The target is luciferin sulfotransferase-like isoform X1 from Macrobrachium.

Target sequence: MTTQREIPVTYEDQGHFLHFGRVLLVKPGETTLPIRYKRFANIIYNFDYRRDDVCLFTFPKSGTVWTAGIIWAMTHMEELERAKTESLNNRVFYVDNDFIQTFKDQDHREKLKKLCPDAKEEDGVVLQLAALEKGRRIIWSHLPFDLQNPDVLDKCKVVSVIRHPKDNLFFSIIYYNKFGGASLQFVAETFLSGRAVHGSHWHHINETWKRRDHPNLHIMFYEDMKADIMAELRKLNEFLGTNLTEDQLKN

Starting binder sequence: DEYEEKDFKESKGELKELLREVLKEEKDLSEEEKEKLMQFFIRYFKKQLRFYFKQRRYIWRRRR

Computed backbone of the complex, before any changes:
């Protein structure tokens, strides 16, 4: 059933923020996102998840690329050769790229045009490619749960990765100060307000934590993965129902 | 709890070192202003770390 709902948010223009251009404060959750997000908010909120989808919903810099690669490999064991010729962005659907544009999307635009010549790129390149995918989908997003389809946990399995706050905080200080040219005082004010892009780390984690007991949500810790990846893979294998052997997990 | 306290002390040292390096380049700040920023980030980090370990304890217990 495709229920079309209006995402229950309002937008407050926050002006320019570093290299992201103009940004909006999305209320009431107070998540800061590029102004382009507004065009896709309802599309994402109403995204039509399938039962065999696997979502990876994390705060940025929590080990997402590593985890996405693992999930893809575990769900696509008969297709592992694709990893030799296709980037992760062509095997996993990072839907935020439609509004953040972290990665160049020329290959995605060309693929969309081949698959659906009448498709409008303004309706979301990655979002439309995900809708057209006939195989099992891995969907990656950094949006907090209050900005996701409210029924997502009822429809498919979601993995979230939490990482030690040292790694996130140190990266943010270095990134904004050294590469963004922001004063340390500006960085401090950004953290106080929760205005960093993809919003407050607290809000994102709290939205996930509210749902911690849902059977279709699997929470992992990056540090546990580093300490004993095989133990974490066994738990993930059980959660995903992939029924892989120990030898298959070693890969 | 012992792991949390040990981890905080180690990570606090690393955070202070990073902040000192960044603050060397801040020529417009007084020593008092630098100390205020230092203490802000340490306090911010401690709050995040406390929540991180709360989550780990909960998830670990749920799996058992």
């Amino acid at each position: 059933m495709t229920t079309q709902r209006e995402i229950p948010v309002t937008y407050e223009d926050q002006g320019h923020f570093l290299h992201f251009g103009r940004v909006l404060l999305v209320k009431p959750g107070e998540t800061t996102l590029p102004i382009r997000y507004k065009r896709f908010a309802n599309i994402i909120y109403n995204f039509d998840y399938r039962r065999d989808d696997v979502c990876l919903f994390t705060f940025p810099k929590s080990g997402t690329v590593w985890t996405a690669g693992i999930i893809w490999a575990m769900t696509h064991m008969e297709e592992l050769e694709r990893a030799k010729t296709e980037s992760l962005n062509n095997r996993v659907f990072y839907v935020d790229n439609d509004f953040i544009q972290t990665f160049k999307d020329q290959d995605h635009r060309e693929k969309l045009k081949k698959l659906c010549p009448d498709a409008k790129e303004e309706d979301g390149v990655v979002l439309q490619l995900a809708a057209l995918e006939k195989g099992r989908r891995i969907i990656w997003s950094h949006l907090p749960f209050d900005l996701q389809n409210p029924d997502v946990l009822d429809k498919c399995k979601v993995v979230s990765v939490i990482r030690h706050p040292k790694d996130n905080l140190f990266f943010s200080i270095i990134y904004y100060n050294k590469f963004g040219g922001a004063s340390l005082q500006f960085v401090a004010e950004t953290f106080l307000s929760g205005r960093a892009v993809h919003g407050s780390h607290w809000h994102h984690i709290n939205e996930t934590w509210k749902r911690r007991d849902h059977p279709n949500l699997h929470i992992m810790f990056y540090e546990d993965m580093k300490a004993d990846i095989m133990a974490e893979l066994r738990k993930l294998n059980e959660f995903l129902g992939t029924n892989l052997t120990e030898d298959q997990l070693k890969n | 709890d012992e792991y949390e306290e040990k981890d905080f002390k180690e990570s606090k040292g690393e955070l202070k070192e990073l902040l000192r390096e960044v603050l060397k380049e801040e020529k417009d700040l007084s020593e008092e202003e630098k100390e205020k920023l230092m203490q802000f980030f340490i306090r911010y980090f401690k709050k995040q770390l406390r929540f991180y370990f709360k989550q780990r304890r909960y998830i670990w217990r749920r799996r058992r």

All structures here, and all verdicts on whether a change helps, harms or preserves binding, are computed rather than measured.

## Round 1

Is glutamate in place of the binder's Phe41 deleterious to binding?

Prediction: Yes, deleterious. On the binder's second helix, Phe41 rests against the target's Ile173, Leu184, Val187, Ala188 and Phe191. The variant has no reliable bound structure, but a charged group probably suits this greasy patch poorly. Phenylalanine stays.

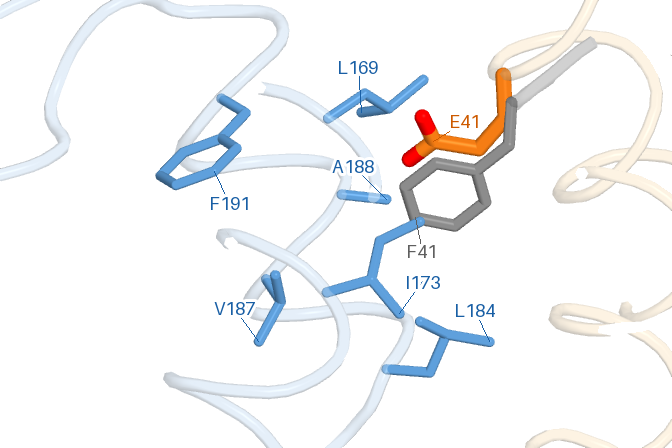
Glutamate (orange) in place of Phe41 (gray), with target residues including Ile173, Val187 and Phe191 in blue. Throughout, dashed lines are the polar contacts of just the one model drawn; the discussion ignores those that don't recur across predictions.

## Round 2

How does leucine in place of the binder's Phe41 affect recognition of the target?

Prediction: Recognition suffers greatly, and the change is dropped. This variant cannot be placed confidently either. Since leucine is also nonpolar, the patch seems to need the ring's size or shape as well as its greasiness.

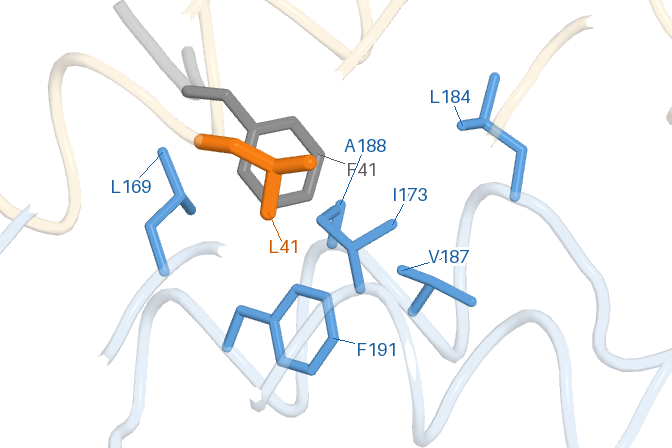
Leucine in place of Phe41, with the target's Ile173, Leu184, Val187 and Phe191.

## Round 3

Any binding penalty from arginine in place of the binder's Lys47?

Prediction: None, and no bonus either. Both long, positively charged side chains lie against the target's Trp202, which may make them interchangeable. The starting design remains the best so far.

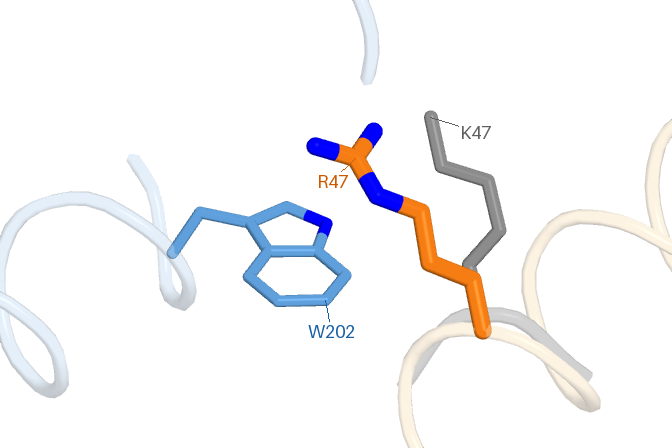
Arginine in place of Lys47, with the target's Trp202.

## Round 4

What do aspartate in place of Glu14, tyrosine in place of Val22 and alanine in place of Leu49 do to the binder's affinity?

Prediction: They lower it, and none is kept. Originally, Glu14 forms a salt bridge with the target's Lys166, Val22 touches its Leu184, and Leu49 meets its His164 and Pro165. Lost reach or crowding by tyrosine could be responsible, but the variant's placement is uncertain and the changes cannot be separated.

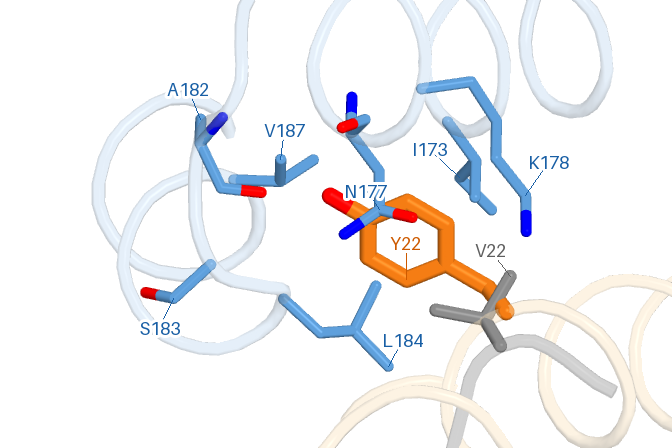
Tyrosine in place of Val22, overlaid on the earlier design's pose, with the target's Ile173, Asn177 and Leu184.

## Round 5

Is methionine in place of the binder's Gln55 deleterious to binding?

Prediction: No, it is neutral. Methionine keeps glutamine's contacts with the target's Trp209 and Phe221 and also reaches Ile162 and Ile205. The extra nonpolar contact brings no clear benefit, so glutamine stays.

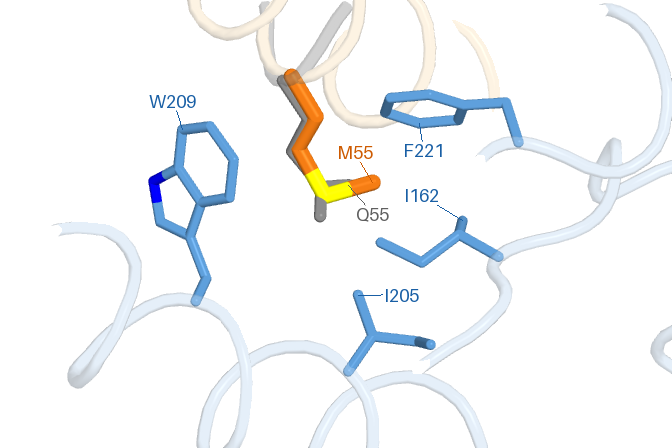
Methionine in place of Gln55, with the target's Ile162, Ile205, Trp209 and Phe221.

## Round 6

What is the effect on recognition of isoleucine in place of the binder's Tyr44?

Prediction: Recognition looks essentially the same. Isoleucine still touches the target's Phe191 but misses its Leu169, and the binder's Gln48 loses a hydrogen bond to target His201. Neither lost contact appears essential here. The change is not adopted.

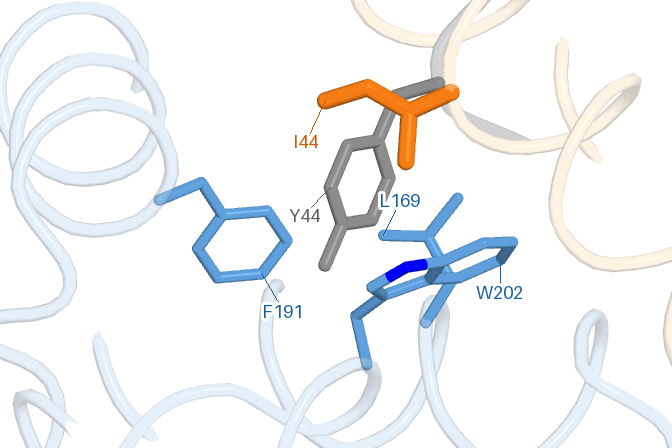
Isoleucine in place of Tyr44, with the target's Leu169, Phe191 and Trp202.

## Round 7

Any binding penalty from aspartate in place of the binder's Gln48?

Prediction: Yes, a large one. Gln48 fits against the target's Pro165 and Trp202 and hydrogen-bonds to its His201. No dependable structure emerges for the variant; aspartate may be too short, and its charge costly to bury. Glutamine stays.

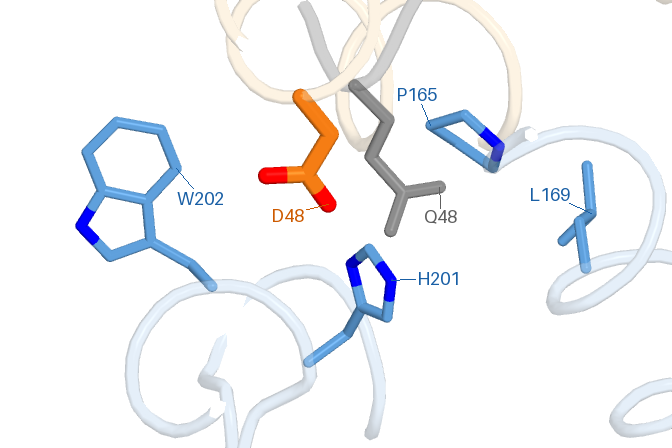
Aspartate in place of Gln48, with the target's Pro165, Leu169, His201 and Trp202.

## Round 8

What does phenylalanine in place of Leu15 do to the binder's affinity?

Prediction: It raises it. From the first helix, leucine touches the target's Leu169 and Phe170. Phenylalanine keeps both and reaches Ile173, although the binder's Leu18 loses touch with target Ile173 and Ile174. The larger ring probably covers this nonpolar surface better. This becomes the best design so far.

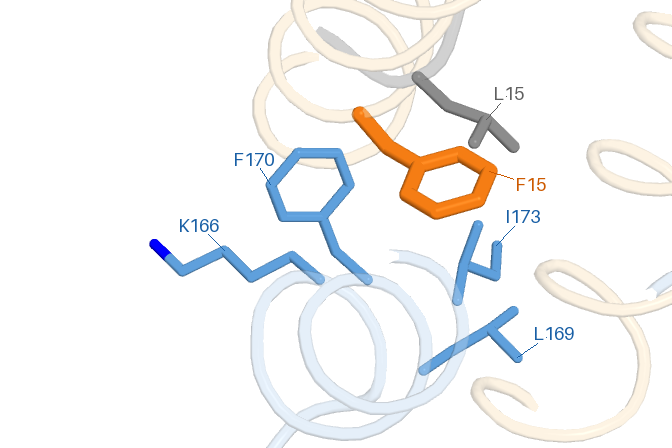
Phenylalanine in place of Leu15, with the target's Lys166, Leu169, Phe170 and Ile173.

## Round 9

Is it deleterious to give the binder glutamine in place of Asp7, asparagine in place of Gln48 and valine in place of Ile59?

Prediction: Yes, strongly, and all are discarded. Position 7 loses its hydrogen bond to the target's His164. Asn48 reaches target Pro165 and His201 but no longer Leu169 or Trp202, and Val59 loses target Trp209. Shortening position 48 may hurt again, though no single change can be blamed.

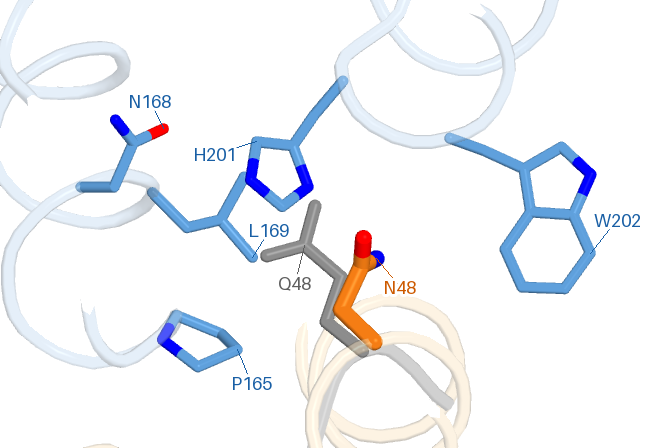
Asparagine in place of Gln48, with the target's Pro165, Leu169, His201 and Trp202.

## Round 10

How well does the binder recognise the target with arginine in place of Lys47, leucine in place of Phe51 and histidine in place of Trp60?

Prediction: Recognition improves, and all three changes are carried forward. Arg47 and Leu51 still meet the target's Trp202, though leucine gives up target Ile205 and Trp209. His60 preserves a hydrogen bond to target Asp224. The binder's Tyr44 now touches and hydrogen-bonds to Trp202, which may help. Arginine alone is neutral in round 3, and the gain cannot be assigned to any one change.

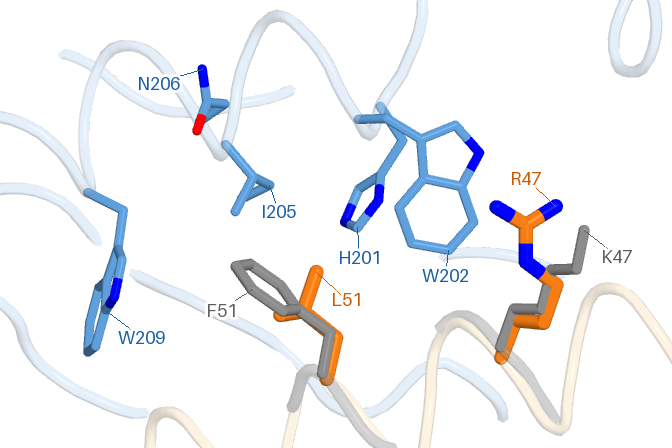
Leucine in place of Phe51 and arginine in place of Lys47, with the target's Trp202, Ile205 and Trp209.

## Round 11

Any binding penalty from phenylalanine in place of Leu23, aspartate in place of Phe40 and phenylalanine in place of Arg63 in the binder?

Prediction: Yes, a penalty, so none is kept. Position 23 still meets the target's Leu184. Phe40 covers target Ala188, Phe191 and Leu192, whereas aspartate only grazes Leu192. Phe63 lies against target His218 and Lys235, lacking arginine's salt bridge to Glu232 and hydrogen bond to the Ile219 backbone. The losses at either 40 or 63 could explain the result.

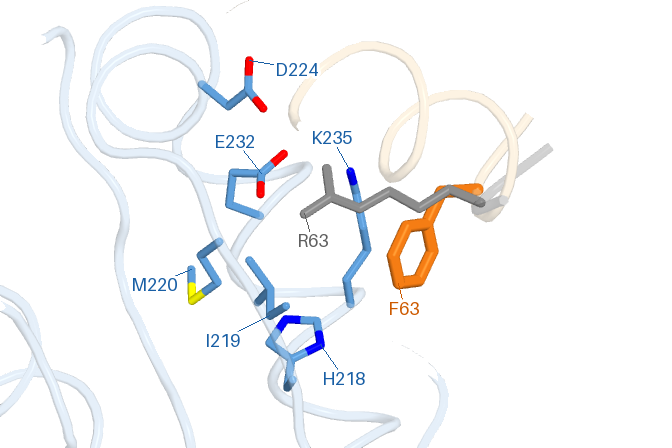
Phenylalanine in place of Arg63, with the target's His218, Ile219, Glu232 and Lys235.

## Round 12

What do alanine in place of Glu14, valine in place of Ile59 and glutamate in place of Arg62 do to the binder's affinity?

Prediction: They lower it sharply and are dropped. The salt bridges from Glu14 to target Lys166 and from Arg62 to target Asp213 disappear, and Val59 again misses target Trp209. Glu62 may also be repelled by Asp213. Charge pairing probably matters, though each change's share is unknown.

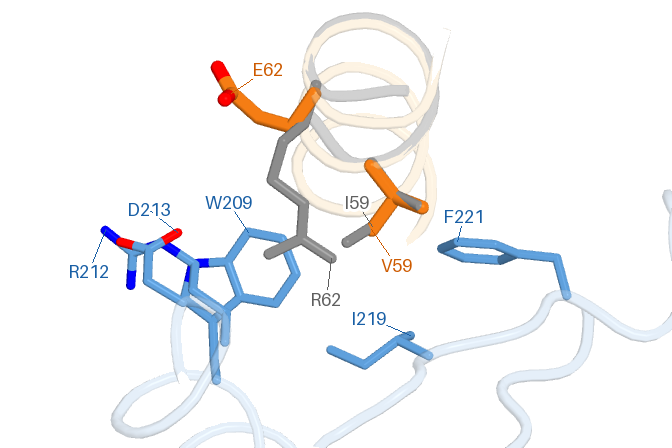
Valine in place of Ile59 and glutamate in place of Arg62, with the target's Trp209, Arg212 and Asp213.

## Round 13

Is tyrosine in place of the binder's Glu26 deleterious to binding?

Prediction: Yes, severely. In the loop between the binder's helices, tyrosine keeps glutamate's contact with target Leu184 and adds a hydrogen bond to target Asn177, so local contacts do not explain the result. The fit may shift more widely, since the binder's Val22, Phe41 and Tyr44 lose the target's Phe170, Val187 and Phe191, respectively. Glutamate stays.

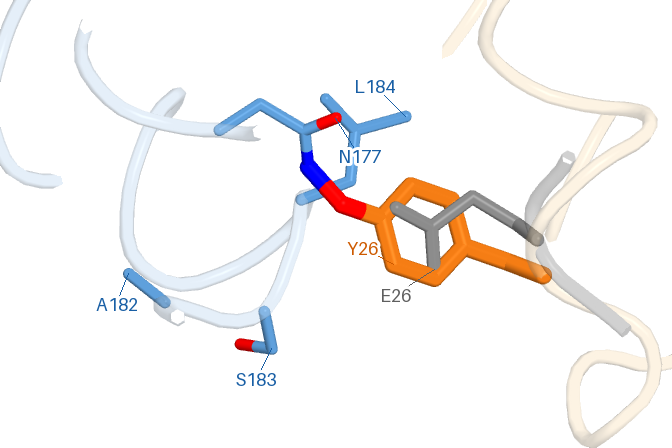
Tyrosine in place of Glu26, with the target's Asn177 and Leu184.

## Round 14

How does valine in place of the binder's Phe41 affect recognition?

Prediction: Recognition suffers greatly, and phenylalanine is retained. Valine loses the target's Ile173, Val187, Ala188 and Phe191, touching only Leu192. Together with the glutamate and leucine results, this suggests that the site needs a large aromatic side chain.

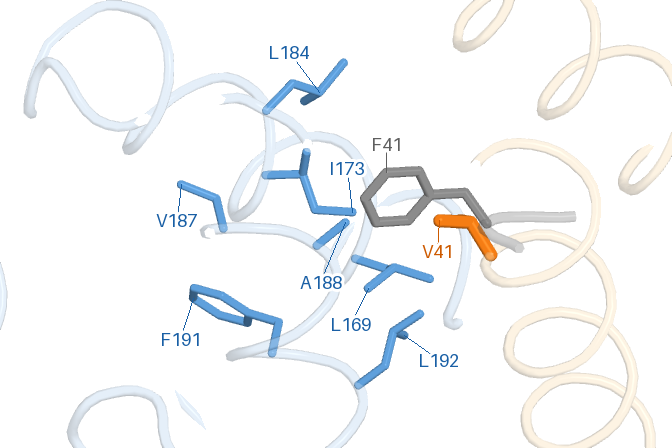
Valine in place of Phe41, with the target's Ile173, Val187, Phe191 and Leu192.

## Round 15

Any binding penalty from isoleucine in place of the binder's Leu37?

Prediction: None; it is a bonus, and the change is kept. Both side chains meet the target's Leu184 and Gln185. The binder's Glu26 gains hydrogen bonds to target Asn177 and the Leu184 backbone, while its Tyr44 loses the one to target Trp202. Isoleucine's different branching may help the loop settle against the target.

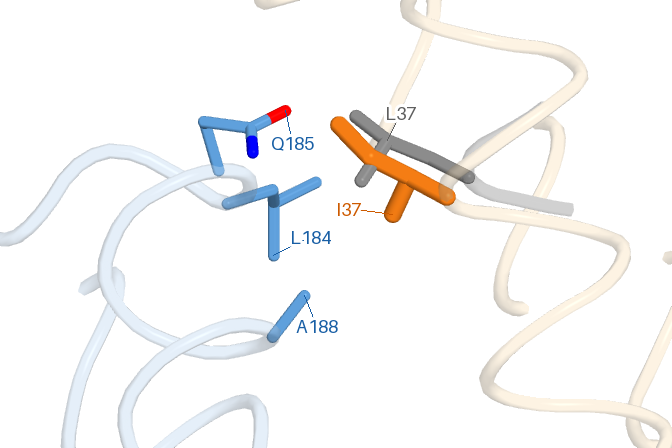
Isoleucine in place of Leu37, with the target's Leu184, Gln185 and Ala188.

## What the predictions favor

The best design overall comes from round 15. It carries Phe15, Ile37, Arg47, Leu51 and His60, and is predicted to bind far better than the starting design.

Final binder sequence: DEYEEKDFKESKGEFKELLREVLKEEKDLSEEEKEKIMQFFIRYFKRQLRLYFKQRRYIHRRRR

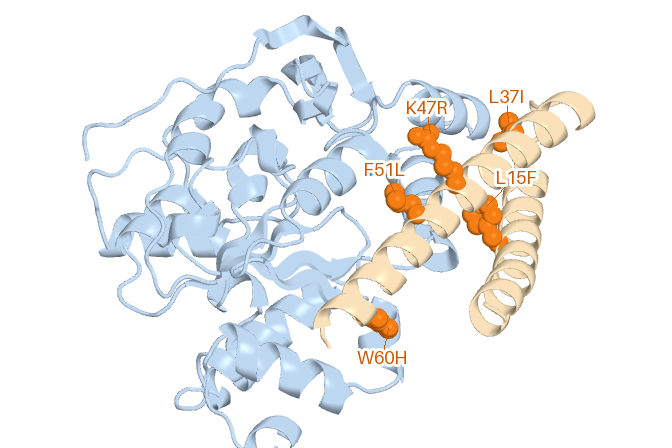
The final complex, with the target pale blue, the binder pale orange and the changed side chains as orange spheres.

The predictions favor nonpolar coverage of the target's surface from Leu169 to Leu192: phenylalanine at binder positions 41 and 15, isoleucine at 37 and probably a ring at 40. They prefer glutamine at 48, beside the target's Pro165 and Trp202, and glutamate over tyrosine at 26. The binder's Phe45 and Tyr52 also sit against the region around target Pro165, but are untested.

Combined changes suggest, less firmly, keeping the binder's Ile59 against target Trp209, an acidic residue at 14 near target Lys166, and arginine at 62 opposite target Asp213. Binder positions 44, 47 and 55 tolerate the alternatives tried.

The predictions argue against smaller or charged side chains at 41, aspartate at 48, and probably negative charge at 40 or 62. They also caution against judging a change by its new contacts alone, since the fit elsewhere can worsen at the same time.